Tuning a minibinder against a multidrug ABC transporter ATPase

A glutamate stands out on this target, in a loop just ahead of a short strand, where the starting binder meets it with both backbone and side-chain hydrogen bonds. The target is a multidrug ABC transporter ATPase from Gammaproteobacteria, possibly only one domain of it, and the binder is a helical protein of 77 residues.

Target sequence: MDRNRRLSARLCLLLLGLASQAEAREPQPCASRLLDAVARQVGHDGWIAPSYESSGPFLAVACKPWPDDPAQTVIAMAYLDPGDTAVEGERHPHLLLAKADSRSGRLLERYDSDFEEDASVAVGSDSLWLDTARYRLSPTVRAFGVVFHSVARGASCPEAGFDNLLTLVVPAGEGKLRPVLNTYLDQWRTLKGSVCSAEPGFEQEVSHLTLELGRGRSNGFADLVITSRVSDGETENGKPLRTVKRTLRYDGERYPFEEYSDFWHRQ

Starting binder: MFDKRREFFRKFREAIRSGDLKKLRELLEEYLKNREWILKSAVLLTVKRKIGYVNAEIFEILYEYFGDDLIIFLLFN

The two are predicted to dock like this:
């Protein structure tokens, strides 16, 4: 009996360890009261939180206190129009990225965009993650963003992958936010062969991007340094093959950068 | 928001659904010039998801660009 319980405990610990290896980003829950208030402002009565059982119009939410002033809450929300009854992969979700008053839920500044799902892009309950790192672009402007993770299964034998699309926004006046940078934080690309080939010789490069403030300033905003850590995808926690950097300079409207850029990839 | 990928696939689905052969060819040419972010696998998966709209004329154009890879993809994905 005691040996069987020890063996079961070791198996449970191994299963918990495997779950830890698949761990997601830190959760960013929203208070129900805040969600109710925001839902009414986007044209929905009766908020129903996303769950594995829910098929309501609210697909994903994320909330975080604004670091400079917790009387404000940063919120990201993906939701459907009431008449959108399409299946996953064919829906037309709306994205809201906003600051709200933490007590009333009144939207103070907002950015609205449409997600159109397709064969490779779909919204799930864990698709949105708020990035409130200290992107202080000027003495009066702090950026924040949302990272979008697609839950689409995609093709069986893809030649590349793009995920975790970061959108950084800044105040634009008149209760609006505007995007200044879009980039996929995670990519992989085939160098040689195919993921589906039985033949040996599949080679890939995997990139993870990080952003930090640079030392310089351009058109009133700090430069951004994008760093790619490139690996071969074969060694978990292995040393990067190389690190590739780019300095992005604000042009007065945005940081010019292609969201799908392969600046880090050899071929 | 920056929507180049979304805009391409929206137009591509619409060209297939409406049977706009000229627009379909334009979009396939755009795909060929932008393969670093318009993935072949995503284009073919989109065709499969819209297979009910693919008539003989649309299939002939798609086969011109993808050859046997189109057939293999439709059979195994």
């Amino acid at each position: 009996m005691d040996r069987n319980r020890r063996l079961s405990a070791r198996l449970c610990l191994l299963l918990l360890g495997l779950a830890s290896q698949a761990e997601a980003r830190e959760p960013q829950p929203c208070a129900s009261r805040l969600l109710d208030a925001v839902a009414r402002q986007v044209g929905h009565d009766g908020w129903i939180a996303p769950s594995y059982e829910s098929s309501g119009p609210f697909l994903a939410v994320a909330c975080k206190p604004w670091p400079d002033d917790p009387a404000q809450t940063v919120i990201a929300m993906a939701y459907l129009d009431p008449g959108d009854t399409a299946v996953e992969g064919e829906r037309h979700p709306h994205l809201l990225l906003a600051k709200a008053d933490s007590r009333s839920g009144r939207l103070l500044e907002r950015y609205d965009s449409d997600f159109e799902e397709d064969a490779s892009v779909a919204v799930g309950s864990d698709s949105l993650w708020l990035d409130t790192a200290r992107y202080r672009l000027s003495p009066t402007v702090r950026a924040f963003g949302v990272v979008f993770h697609s839950v689409a299964r995609g093709a069986s034998c893809p030649e590349a992958g793009f995920d975790n699309l970061l959108t950084l926004v800044v105040p634009a006046g008149e209760g609006k936010l505007r995007p200044v940078l879009n980039t996929y934080l995670d990519q992989w690309r085939t160098l040689k062969g195919s993921v589906c080939s039985a033949e040996p010789g599949f080679e890939q490069e995997v990139s993870h991007l990080t952003l930090e403030l640079g030392r310089g300033r351009s058109n009133g905003f700090a430069d951004l340094v994008i760093t790619s850590r490139v690996s071969d995808g074969e060694t978990e926690n292995g040393k990067p093959l190389r690190t590739v950097k780019r300095t992005l300079r604000y042009d007065g409207e945005r940081y010019p950068f292609e969201e799908y850029s392969d600046f880090w990839h050899r071929q | 928001m920056f929507d180049k990928r979304r805009e391409f696939f929206r137009k591509f689905r619409e060209a297939i659904r409406s049977g706009d052969l000229k627009k379909l060819r334009e979009l396939l040419e755009e795909y060929l010039k932008n393969r670093e972010w318009i993935l072949k696998s995503a284009v073919l998966l989109t065709v499969k998801r819209k297979i009910g709209y693919v008539n003989a004329e649309i299939f002939e154009i798609l086969y011109e660009y993808f050859g046997d890879d189109l057939i293999i993809f439709l059979l195994f994905n």

That glutamate is the target's E159. All structures and binding outcomes here are computational estimates, and none has been measured. Each candidate makes one or more swaps in the reference, the best design so far, and is compared with it.

The first candidate pairs R13Q, in the first helix, with A42G, in the third, and predicted binding is weaker. Binder R13 forms a salt bridge with target E116, whereas the neutral glutamine only grazes target D118. Glycine gives up the alanine's light touch on target S120 and generally makes a helix less stable. Either loss could be responsible, and the starting design remains the reference.

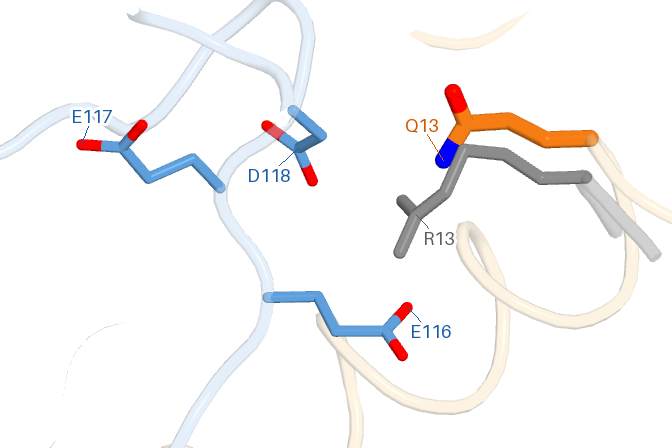
R13Q near target E116, E117 and D118, with the old side chain in gray, the new one in orange and target residues in blue. In every panel, a dashed line is a polar contact in that particular model; the text goes by what most predictions agree on, which may be fewer bonds.

N77D, at the binder's C-terminus, is expected to help. The asparagine hydrogen-bonds to the backbone and side chain of target S156. Aspartate keeps those bonds and also settles against target A155 and S156. A carboxylate is a good acceptor for a backbone NH or a serine hydroxyl, which may explain the closer fit. This design becomes the reference.

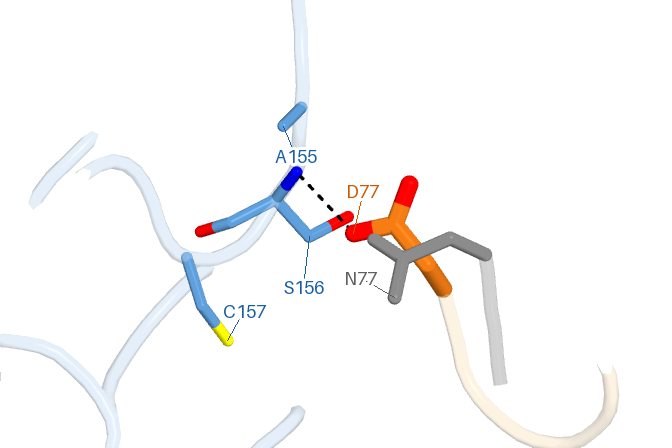
N77D beside target A155, S156 and C157.

With S41D, in the third helix, the predicted effect is strongly negative. Binder S41 hydrogen-bonds to target E159 through both backbone and side chain. Aspartate loses these bonds and rests on target A155 and P158 instead. Binder L39 and K40 also lose their hold on E159, and a new bond from binder R49 to the backbone of target G89 does not compensate. The likely cause is that a hydrogen-bond donor has been replaced by a negative charge facing another negative charge.

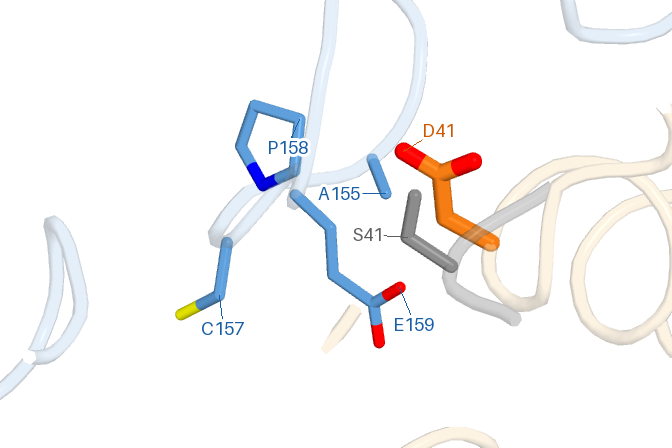
S41D with target A155, C157, P158 and E159.

L39F, in the loop before the third helix, is expected to hurt. Leucine and phenylalanine both lie against target E159, A160 and F162, so the local contacts do not explain the difference. Farther away, the binder's N-terminal region gains some packing, but its R5 loses a salt bridge to target D118 and its R6 lets go of target D114 and F115. The larger ring may shift how the binder sits.

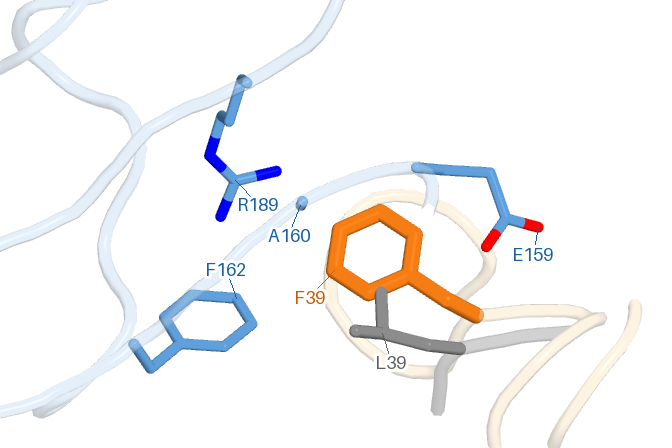
L39F among target E159, A160, F162 and R189.

Predicted binding is much weaker with D77F. The ring lies against target S156 and C157, but the aspartate's hydrogen bonds to S156 are gone. Since asparagine and aspartate both make those bonds, this position appears to need a polar partner for the serine more than a greasy surface.

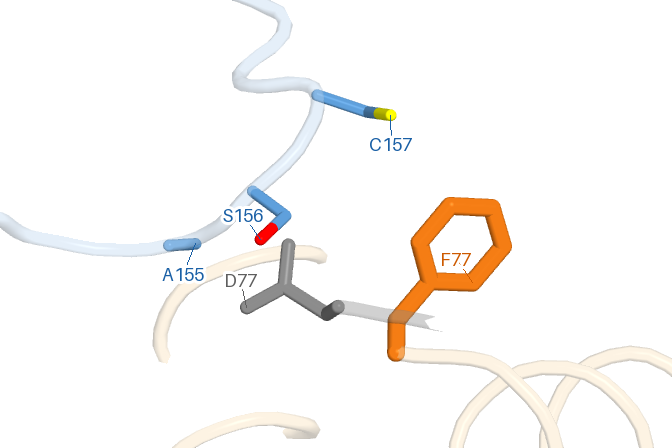
D77F next to target A155, S156 and C157.

The next candidate combines F2P, near the N-terminus, with R49F, in the third helix, and is expected to hurt badly. Binder F2 rests on target N182, while proline finds no lasting contact. Position 49 touches target A119 with either side chain, but gives up a positive charge near an acidic loop. Binder R6 trades packing on target F115 for a salt bridge with target D114, and binder R5 loses its bridge to target D118. The two swaps cannot be judged separately.

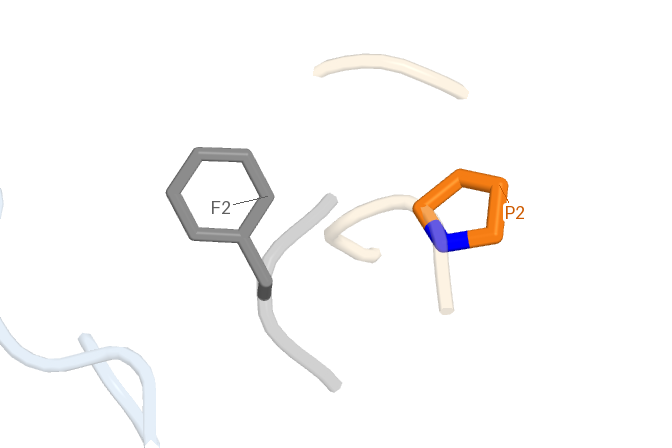
F2P, with the old binder laid onto the new pose and no target residue near enough to draw.

For F9Y with R10E, both in the first helix, the predicted effect is also strongly negative. In the reference, binder F9 only brushes target D118, and binder R10 target E116. The variant cannot be placed on the target with confidence, so its contacts are unknown. Reversing a charge beside this run of acidic residues is a plausible cause, though the added hydroxyl may contribute.

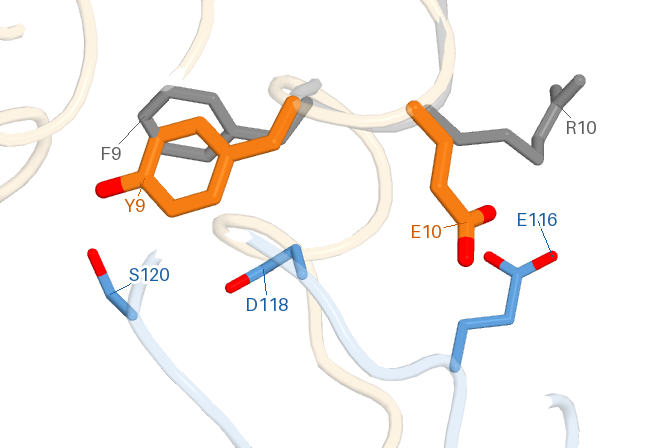
F9Y and R10E laid onto the earlier design's pose, near target E116, D118 and S120.

L39M gives weaker predicted binding. Methionine covers the same target residues as leucine: E159, A160 and F162. Binder R6 gains packing on target V121 but loses its bond to the backbone of target D114, and the bridge from binder R5 to target D118 disappears. As with phenylalanine, hydrophobicity alone seems insufficient, and leucine's compact, branched shape may seat the binder better.

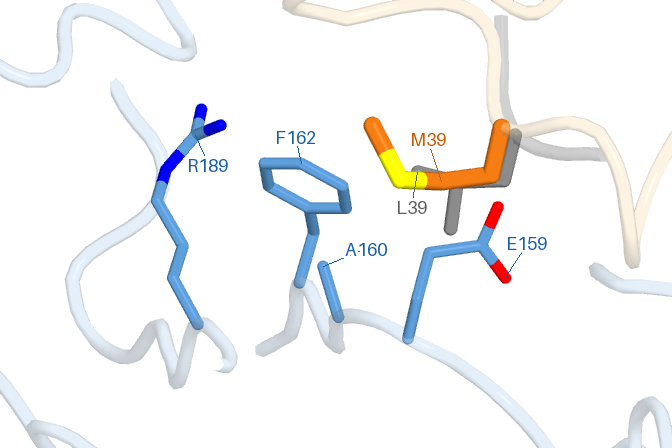
L39M against target E159, A160, F162 and R189.

Together, D3H and K4M, where the first helix begins, leave predicted binding essentially unchanged. Histidine hydrogen-bonds to target E259, which the aspartate hardly reaches, while methionine forfeits the lysine's salt bridge to target E258. Binder F9 and R13 pick up contacts, and binder D77 drops a bond to target S156. Gains and losses seem to cancel, and the reference stays.

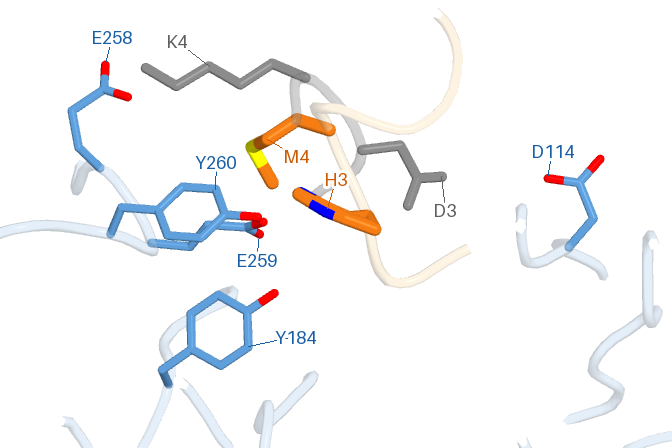
D3H and K4M with target D114, Y184, E258, E259 and Y260.

L39A is expected to hurt severely. Leucine's packing on target E159, A160 and F162 gives way to a model with no reliable binding position. A lone methyl group is probably too small to fill this spot, which suggests that the leucine helps anchor the interface.

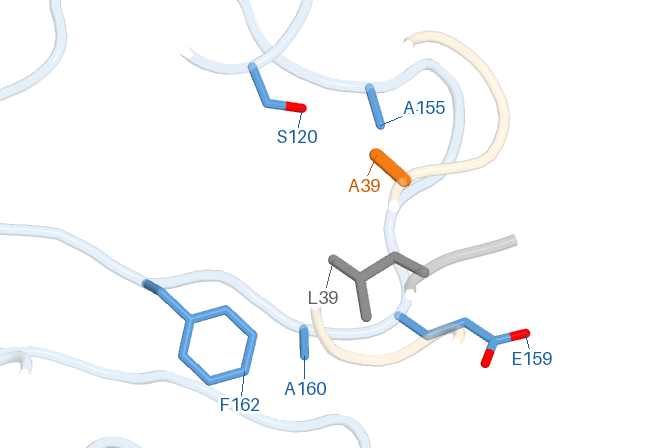
L39A with target S120, A155, E159, A160 and F162.

Combining F2I with E36Y, in the second helix, makes predicted binding stronger. Binder E36 contributes only a backbone hydrogen bond to target R189. Tyrosine keeps it, adds a bond to target Q187, and spreads across target R189, Y260, S261 and D262. Isoleucine leaves target N182 and just skims target E259, while binder R6 exchanges packing on target F115 for salt bridges to target D114 and E116. The tyrosine's broad contact is the likelier source of the gain, although neither swap is tested alone. Both enter the reference.

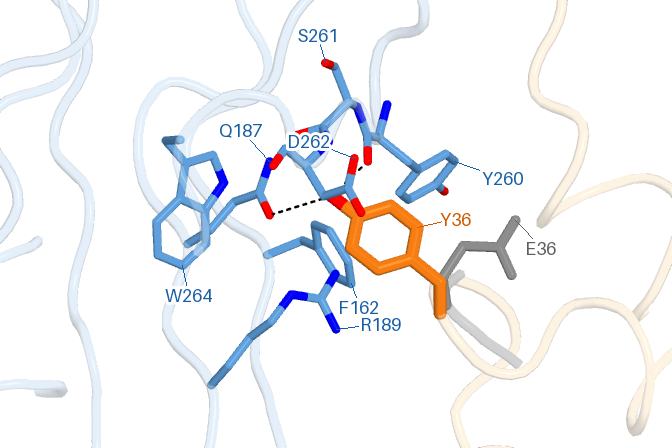
E36Y amid target F162, Q187, R189, Y260, S261, D262 and W264.

For R5F in the first helix and A42D in the third, the predicted effect is positive. Phenylalanine keeps the arginine's packing on target Y260 but not its salt bridge to target D118. Aspartate presses on target S120, which alanine scarcely touches. Binder R6 and R13 lose salt bridges too, yet binder M1 now lies on target L96, L97 and Y111. Burying these hydrophobic side chains may outweigh the lost charge pairs. The two swaps are carried forward and share the credit.

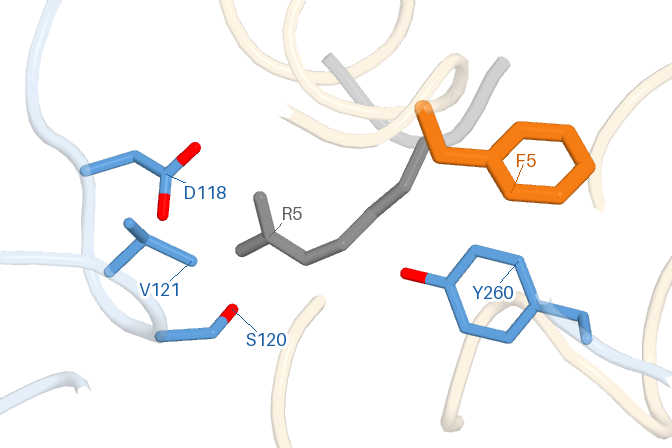
R5F near target D118, S120, V121 and Y260.

K4H with D42Y makes predicted binding far weaker. Histidine retains the lysine's backbone bond to target E259 and adds a side-chain bond and packing there. Tyrosine reaches beyond target S120 to G154, A155 and P158. Despite these and other added contacts, binder M1 comes away from target L96, L97 and Y111. One or both swaps may displace the binder enough to free its N-terminus, so more local contact need not mean a better design.

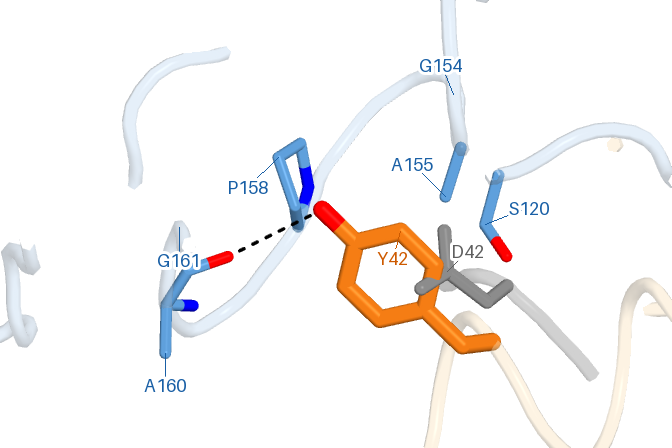
D42Y with target S120, G154, A155, P158, A160 and G161.

W37T, in the second helix, together with L39K is expected to do great harm. In the reference, binder W37 covers target F162, Y260, S261 and D262, and binder L39 meets F162 as well. No dependable pose emerges for the variant. A small polar residue and a charged one probably strip away the hydrophobic cover on these target rings, though their separate effects are unknown.

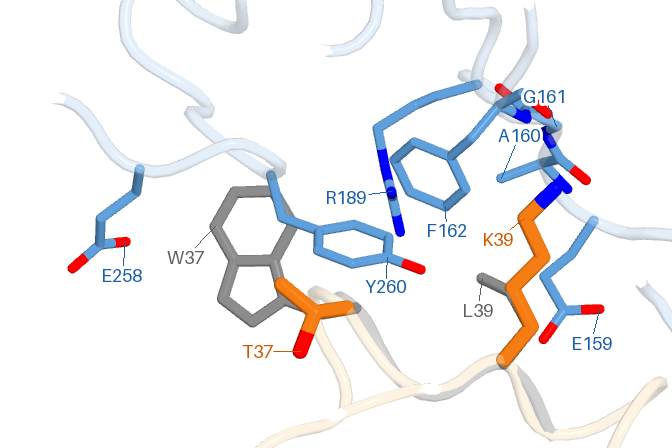
W37T and L39K laid onto the earlier design's pose, by target E159, A160, G161, F162, R189, E258 and Y260.

The best design carries F2I, R5F, E36Y, A42D and N77D. Its predicted binding is much stronger than that of the start, and its interface is modelled with confidence.

Final binder: MIDKFREFFRKFREAIRSGDLKKLRELLEEYLKNRYWILKSDVLLTVKRKIGYVNAEIFEILYEYFGDDLIIFLLFD

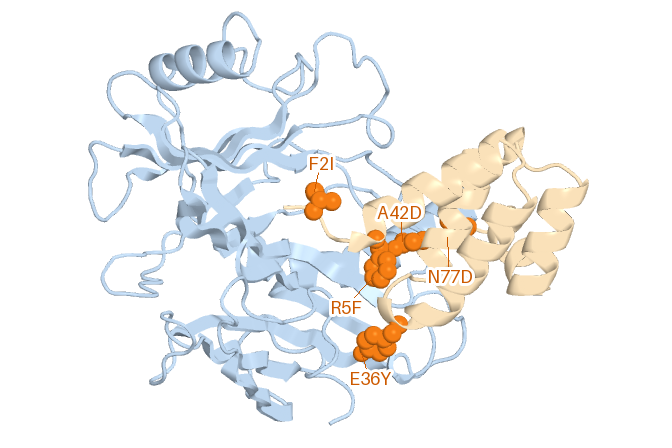
The whole final complex, with the target in pale blue, the binder in pale orange and side chains that differ from the start as orange spheres.

The predictions favor a binder that covers target F162 with leucine at position 39, offers target E159 a small hydrogen-bond donor such as serine at 41, and meets target S156 with aspartate at 77. Evidence from paired swaps also supports aromatics at binder positions 5, 36 and 37, around target Y260 and R189, and arginines at 10 and 13 facing the acidic loop of target E116 and D118. In the favored model, binder M1 and I2 rest on the hydrophobic patch around target L95, L97, Y111 and F115. The predictions disfavor an acid at 41, a phenylalanine at 77, and a smaller, bulkier or more flexible side chain at 39, and they caution against added bulk that coincides with the N-terminus leaving its patch.